How does a small protein hold on to a surface where greasy side chains, exposed backbone and charges of both signs lie side by side? That was the problem posed by this site on a GntR family transcriptional regulator from Hyphomicrobiales.

Target sequence: MGKPPKSQPLTEQAYTHLKWLILNQEIPAGTLLNEQALVEATGFGRASVHHALHRLAYDDLVVIRPRKGAQVRLWSDKDIHALVEARLPVEQTIVRLACARISDAAVEEIRKELETTPRLIEEMDREGLLRLDLWFHAAIAQATANPILADTALRLHQRSTQFWAPSLSGRDRYYKVYEQHSEILDAIGERDTERADRAISLHINNFAEKTI

Starting minibinder, 65 residues: MSKEELFKDFKKVYRKYKKKKKRNGKINSEEAKKFYRKLERVFRKHGVPEEEYSVYIVLLPRLLR

Structure prediction before any mutation:
């Protein structure tokens, strides 16, 4: 009964469920995830859990431990530097292509969703803010119509969230991120490639500065 | 050992983890490792087999919401 809605295959549902528990840090880093225990805890079948754990390993969110299961990946501050170095050129390429390819309708859809940010901040809905952050960057990446780029950006971004989860006591931090997301979207909507490049660069570098 | 005492001890450790996450916005890997080891000690104290640890860690946080 702990399964998500039936809009997805069971293997996809298991993967999505476990991924969220890791990204939202409900499961601490370093936790050893036993396959049979996950079957029992989640109600998904063994094949679905097995497949989900290997997908999570491909995402670099867990490390497979032979005969023991999967361990939630441990990260160091050095990893954040490497992630920023990799993320920046990928995200710059994404916003440049989005400037050329995104529809006005997609910009309006993204703006509508982004405008829920102040309510989420006032409610201290950290889970909602994380979901919106992941969704925002994914939506822009999808607008490039380049699935290789979008997949690459998603994997790097998901790993980055393990270092980034602004505290609720830092509402100013959340509003600053909102301003940065808005600036990125504004630049893309205006098809201003140089402005979009500066906006995403500031956003990615500001993340590293506050985390390290 | 009673499940009631296990849940009480587990909740105490897990709530400290959540409180730290809420205060700092994140838990770095070294701190997460320390909390996981504290959870392991609770499980061992209550005779939980190692292969069952994931059940509690996956299920119980959702029940605490």
């Amino acid at each position: 009964m702990g399964k998500p809605p039936k809009s997805q295959p069971l293997t996809e549902q298991a993967y999505t469920h476990l991924k969220w528990l890791i990204l939202n840090q409900e499961i601490p880093a370093g936790t050893l995830l036993n396959e049979q225990a996950l079957v029992e805890a989640t109600g998904f079948g063994r094949a679905s859990v097995h497949h989900a754990l290997h997908r999570l390993a491909y995402d670099d969110l867990v490390v497979i431990r032979p005969r023991k299961g999967a361990q939630v990946r441990l990260w160091s501050d050095k990893d954040i530097h490497a992630l920023v170095e990799a993320r920046l050129p990928v995200e710059q390429t994404i916003v440049r292509l989005a400037c050329a390819r995104i529809s006005d309708a997609a910009v309006e859809e993204i703006r509508k969703e982004l405008e829920t940010t102040p309510r989420l901040i006032e409610e201290m809905d950290r889970e909602g803010l994380l979901r919106l952050d992941l969704w925002f960057h994914a939506a822009i990446a999808q607008a490039t119509a380049n699935p290789i780029l979008a997949d690459t950006a998603l994997r790097l971004h998901q790993r980055s969230t393990q270092f980034w989860a602004p505290s609720l006591s830092g509402r100013d931090r959340y509003y600053k991120v909102y301003e940065q997301h808005s600036e990125i979207l504004d630049a893309i909507g205006e098809r201003d490639t140089e402005r979009a490049d500066r906006a995403i660069s500031l956003h990615i570098n500001n993340f590293a500065e506050k985390t390290i | 050992m009673s499940k009631e005492e296990l849940f009480k001890d587990f909740k105490k450790v897990y709530r400290k983890y959540k409180k730290k996450k809420k205060r700092n916005g994140k838990i770095n890997s070294e701190e997460a490792k320390k909390f996981y080891r504290k959870l392991e000690r609770v499980f061992r104290k209550h005779g939980v087999p190692e292969e069952e640890y994931s059940v509690y860690i996956v299920l119980l946080p959702r029940l605490l919401r």

All structures and outcomes here came from computation, and none from experiment. Each candidate was made from the template, meaning the best design up to that point.

## Candidate 1

S29I with L59Q weakened predicted binding. Ser29, in the binder's second helix, had hydrogen-bonded to the backbone of target Trp75, while Leu59, in the third, rested on target Ala41. Isoleucine lacks the hydroxyl and glutamine is polar, so either could have hurt, but no reliable complex emerged.

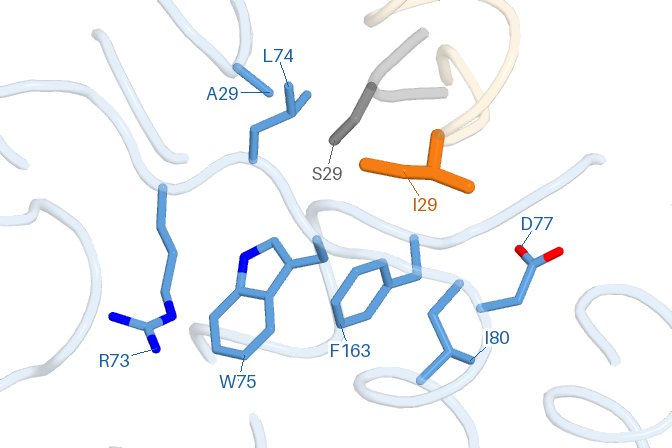
S29I near target Leu74 and Trp75, with the old side chain gray, the new one orange and target residues blue. Only one of the repeated predictions is pictured each time, with dashes for its possible hydrogen bonds; the text follows the consensus of the predictions, so the two can differ.

## Candidate 2

As I read the prediction, Y17Q, K21I and K26G together were a loss for binding. The original side chains, in the binder's first helix and following loop, had hydrogen-bonded to the target backbone at Gln25, Asn24 and Phe163, respectively. Replacing all three may explain why the variant could not be placed confidently.

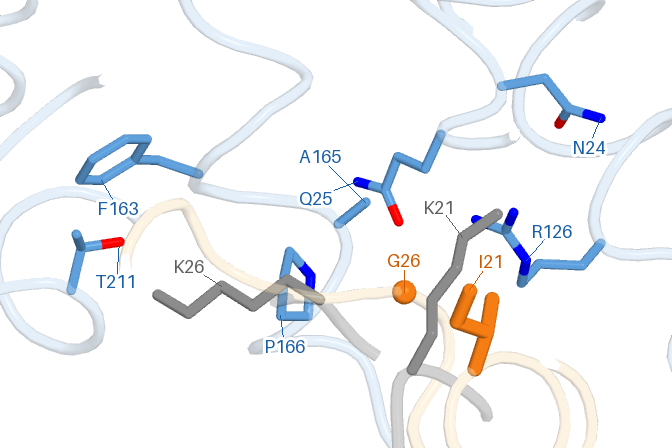
K26G and K21I beside target Asn24, Gln25 and Phe163.

## Candidate 3

Between the template and the I27L, H46F variant, the better predicted binder was the template. Binder Ile27 had bonded to target Gln25 through its backbone, which leucine shares, and binder His46 had no lasting contact. The variant's placement was uncertain, and the contacts did not explain why.

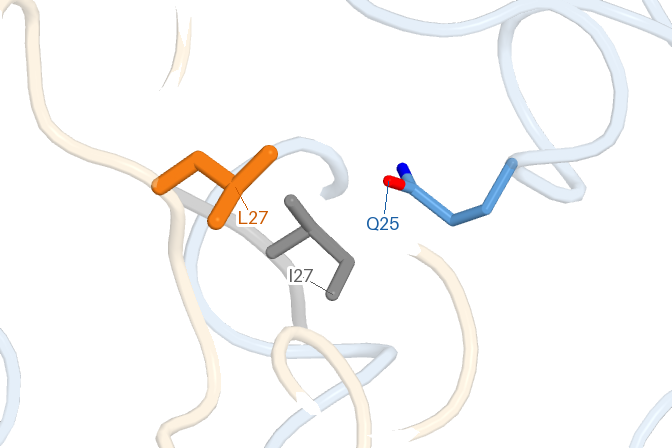
I27L next to target Gln25.

## Candidate 4

After Y17F and S29K, modelled binding moved downward. Both mutations removed hydroxyls that had bonded to target backbone, at Gln25 and Trp75. No dependable pose remained, as in the earlier candidates touching these positions, though neither position was tested alone.

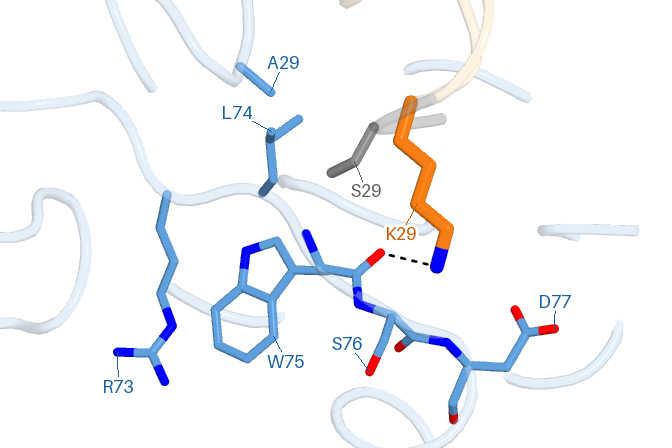
S29K near target Arg73, Leu74 and Trp75.

## Candidate 5

With R62I and R65G applied, the hold on the target was expected to weaken. Binder Arg62 had only grazed target His17, but the terminal Arg65 had formed salt bridges with target Glu26 and Glu127. Losing those seems the likelier cause, though there was no trustworthy complex to inspect.

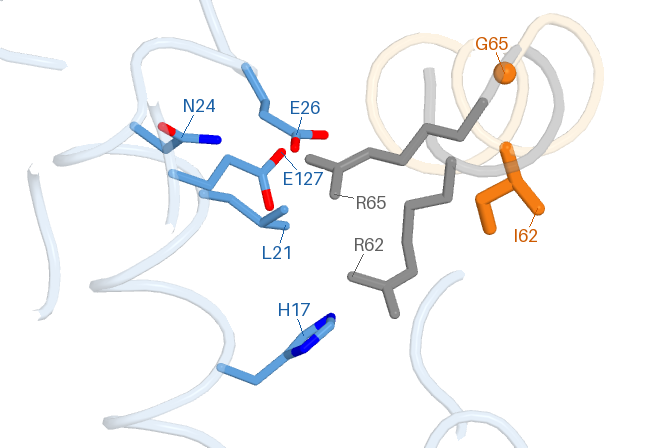
R62I and R65G, laid onto the earlier pose, with target His17, Glu26 and Glu127.

## Candidate 6

N24H with K33Y improved predicted binding. At the end of the binder's first helix, Asn24 had hardly reached the target, whereas His24 lay against target Trp164 and bonded to it through its own backbone. In the second helix, Tyr33 kept lysine's contact with target Leu74 and added Gly30, where the lack of a side chain leaves room for a ring. Either may have helped, and both entered the template.

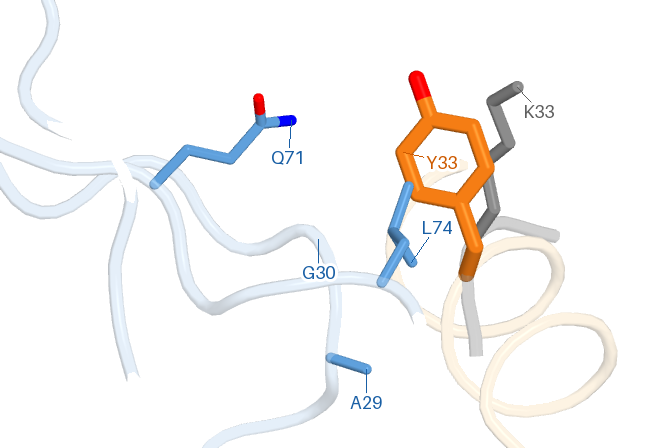
K33Y beside target Gly30 and Leu74.

## Candidate 7

To my eye, N28S with V55F was a predicted gain. In the binder's loop, position 28 went from brushing target Trp164 to no stable contact. On the third helix, Val55 had touched only target Ala37, while Phe55 also covered Glu40 and Ala41. A broad ring lying over small alanines is a plausible reason, although the loop's contacts shifted too. Both mutations were kept.

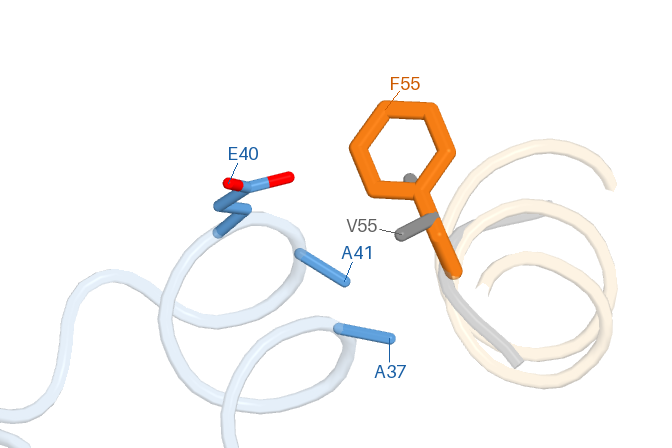
V55F against target Ala37, Glu40 and Ala41.

## Candidate 8

Of the template and the G25E, K26N variant, the model preferred the template. Binder Glu25, like glycine, merely skimmed target Arg126. Asn26 traded lysine's bond to the backbone of target Leu23 for bonds to target Arg126 and Thr161. Elsewhere, binder Tyr17 and Lys22 each lost a contact and Lys21 approached the like charge of target Arg126, perhaps outweighing the new bonds.

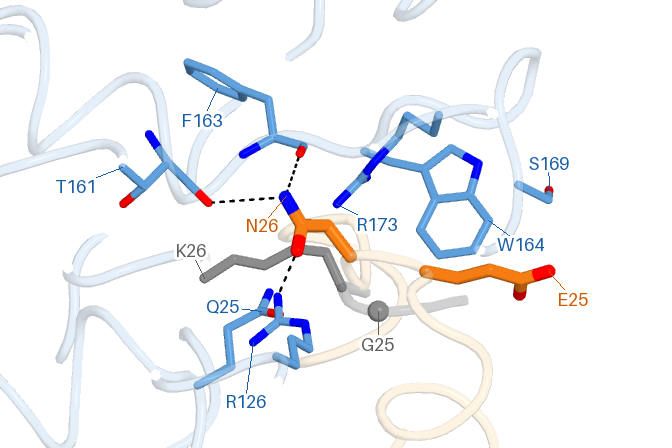
G25E and K26N near target Arg126, Thr161 and Trp164.

## Candidate 9

After F55Y and I57K, computed binding fell sharply, leaving no credible pose. Binder Ile57 had nestled against target Ile27 and Thr31, an awkward spot for a charge. Tyrosine also added a hydroxyl to the ring covering target Ala37, Glu40 and Ala41. Burying either polar group could have been costly.

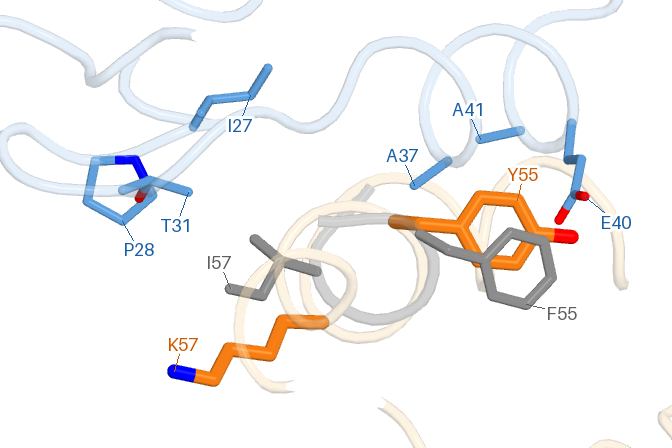
F55Y and I57K with target Ile27, Thr31, Ala37 and Ala41.

## Candidate 10

With G25Y and K26N, binding was expected to stay about the same, so the template stood. Unlike glycine, binder Tyr25 reached target Met124, Leu129, Gly170 and Tyr174, while Asn26 again bonded to target Arg126 and Thr161. This differed from candidate 8 only at position 25, suggesting that the largely nonpolar patch suited tyrosine better than glutamate.

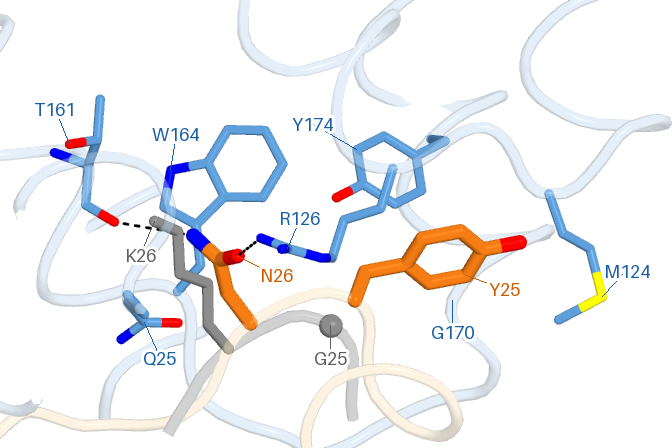
G25Y and K26N among target Met124, Arg126, Thr161 and Tyr174.

## Candidate 11

G25L with P61G strengthened modelled binding. Where glycine had offered almost nothing, binder Leu25 settled among target Met124, Arg126, Leu129, Gly170 and Tyr174. In the third helix, Pro61 had lacked a steady contact, and Gly61 only just reached target Glu26. Covering the nonpolar patch is the obvious reading, but removing a proline may also have eased the helix. Both were carried forward.

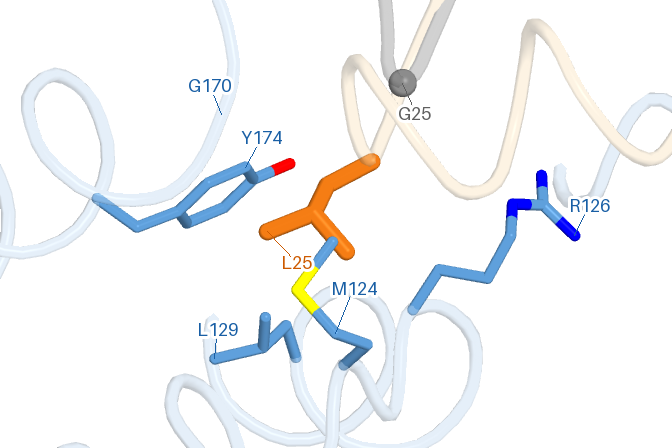
G25L amid target Met124, Leu129 and Tyr174.

## Candidate 12

I would call K21M with Y33F a non-event for predicted binding, and neither was kept. Binder Met21 gave up lysine's bond to the backbone of target Gln25 but removed a positive charge beside target Arg126, possibly an even trade. Binder Phe33 still touched target Gly30 and Leu74, suggesting that the hydroxyl mattered little.

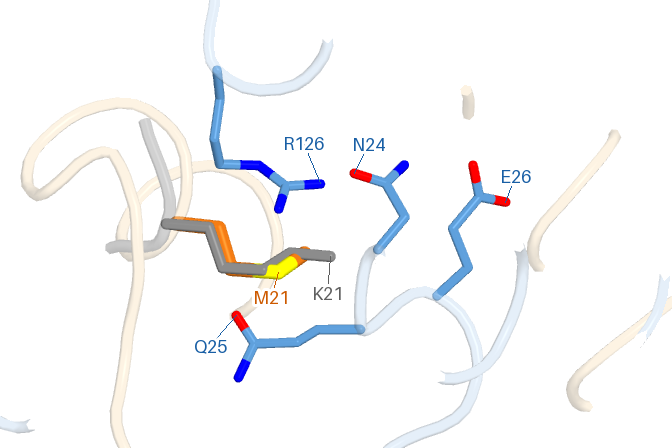
K21M beside target Gln25 and Arg126.

## Candidate 13

Set against the template, the H24E, A32S, L39F variant was the better predicted binder, and it became the new template. On the second helix, Ala32 had leaned on target Pro28, whereas Ser32 hydrogen-bonded to the backbone of target Ala29. Binder Phe39 reached that proline, a good partner for an aromatic ring, where leucine had made no steady contact. Binder Glu24 lost histidine's contact with target Ser169, and Lys21 gained a salt bridge to target Glu26. No single mutation could be credited.

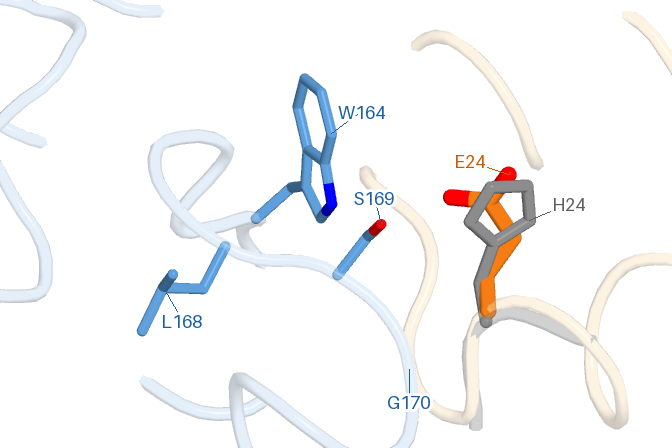
H24E near target Ser169 and Gly170.

## Candidate 14

Per the model, binding dropped steeply after Y36D and V58N, and no convincing complex formed. Binder Tyr36 had covered target Pro28, Gly30 and Thr31, and Val58 had fitted against target Leu21, Ile27 and Ala41. Short polar side chains probably could not replace this packing on the second and third helices.

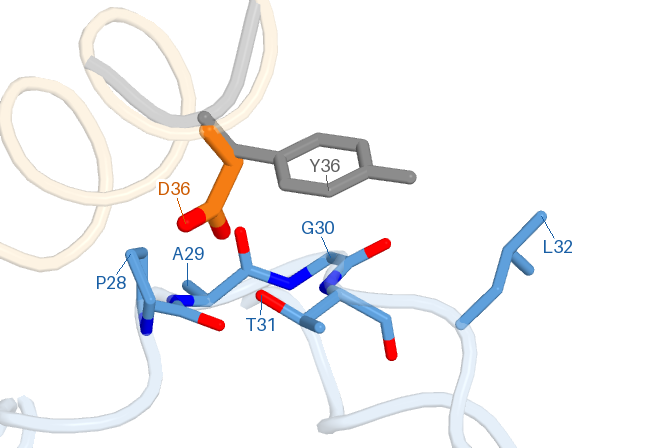
Y36D, laid onto the earlier pose, with target Pro28, Gly30 and Thr31.

## Candidate 15

With K21Y, K22T and F39Y, binding was expected to weaken. Binder Tyr21 replaced the salt bridge to target Glu26 with a hydrogen bond and lost the bond to target Gln25. The shorter Thr22 scarcely reached target Met124, on which lysine had rested, while Tyr39 stayed on target Pro28. Binder Tyr14 and Val58 also lost contacts, so the cost may have been spread out.

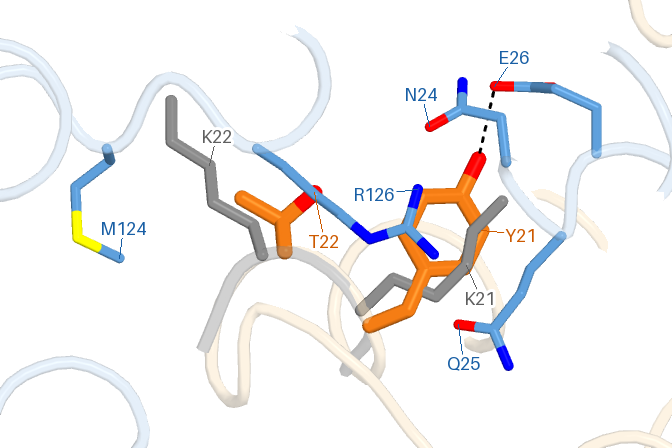
K21Y and K22T near target Glu26, Met124 and Arg126.

## What this target wants

The best design was candidate 13, predicted to bind far better than the start, with a confidently modelled interface. It carried N24E, G25L, N28S, A32S, K33Y, L39F, V55F and P61G.

Final sequence: MSKEELFKDFKKVYRKYKKKKKRELKISSEESYKFYRKFERVFRKHGVPEEEYSFYIVLLGRLLR

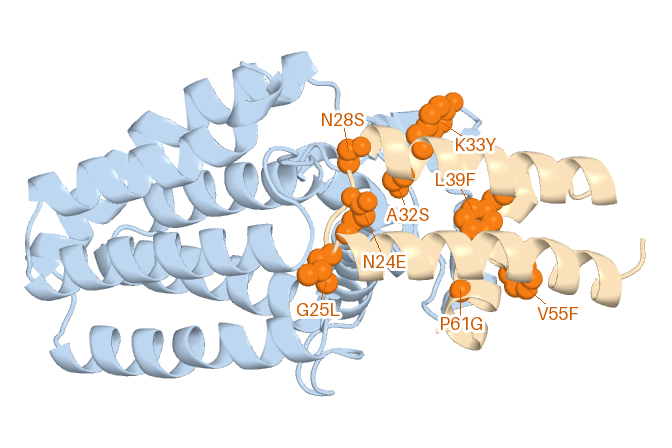
The final complex, with the target pale blue, the binder pale orange and side chains that differ from the start as orange spheres.

The predictions favored nonpolar cover in three places: leucine at binder position 25 against target Met124, Leu129 and Tyr174; aromatic rings at 33, 36 and 39 along the target stretch from Pro28 to Thr31; and binder Phe55 and Val58 around target Ala41.

Around these, they favored designs with hydrogen-bonding side chains facing target backbone, notably binder Tyr17, Lys26, Ser29 and Ser32, and positive charges at 21 and 65 for target Glu26 and Glu127, although methionine appeared tolerable at 21.

They disfavored stripping those polar partners and, most strongly, adding polarity or charge among binder positions 36, 55, 57 and 58. Because mutations always came in groups, these preferences are firmer for patches than for single residues.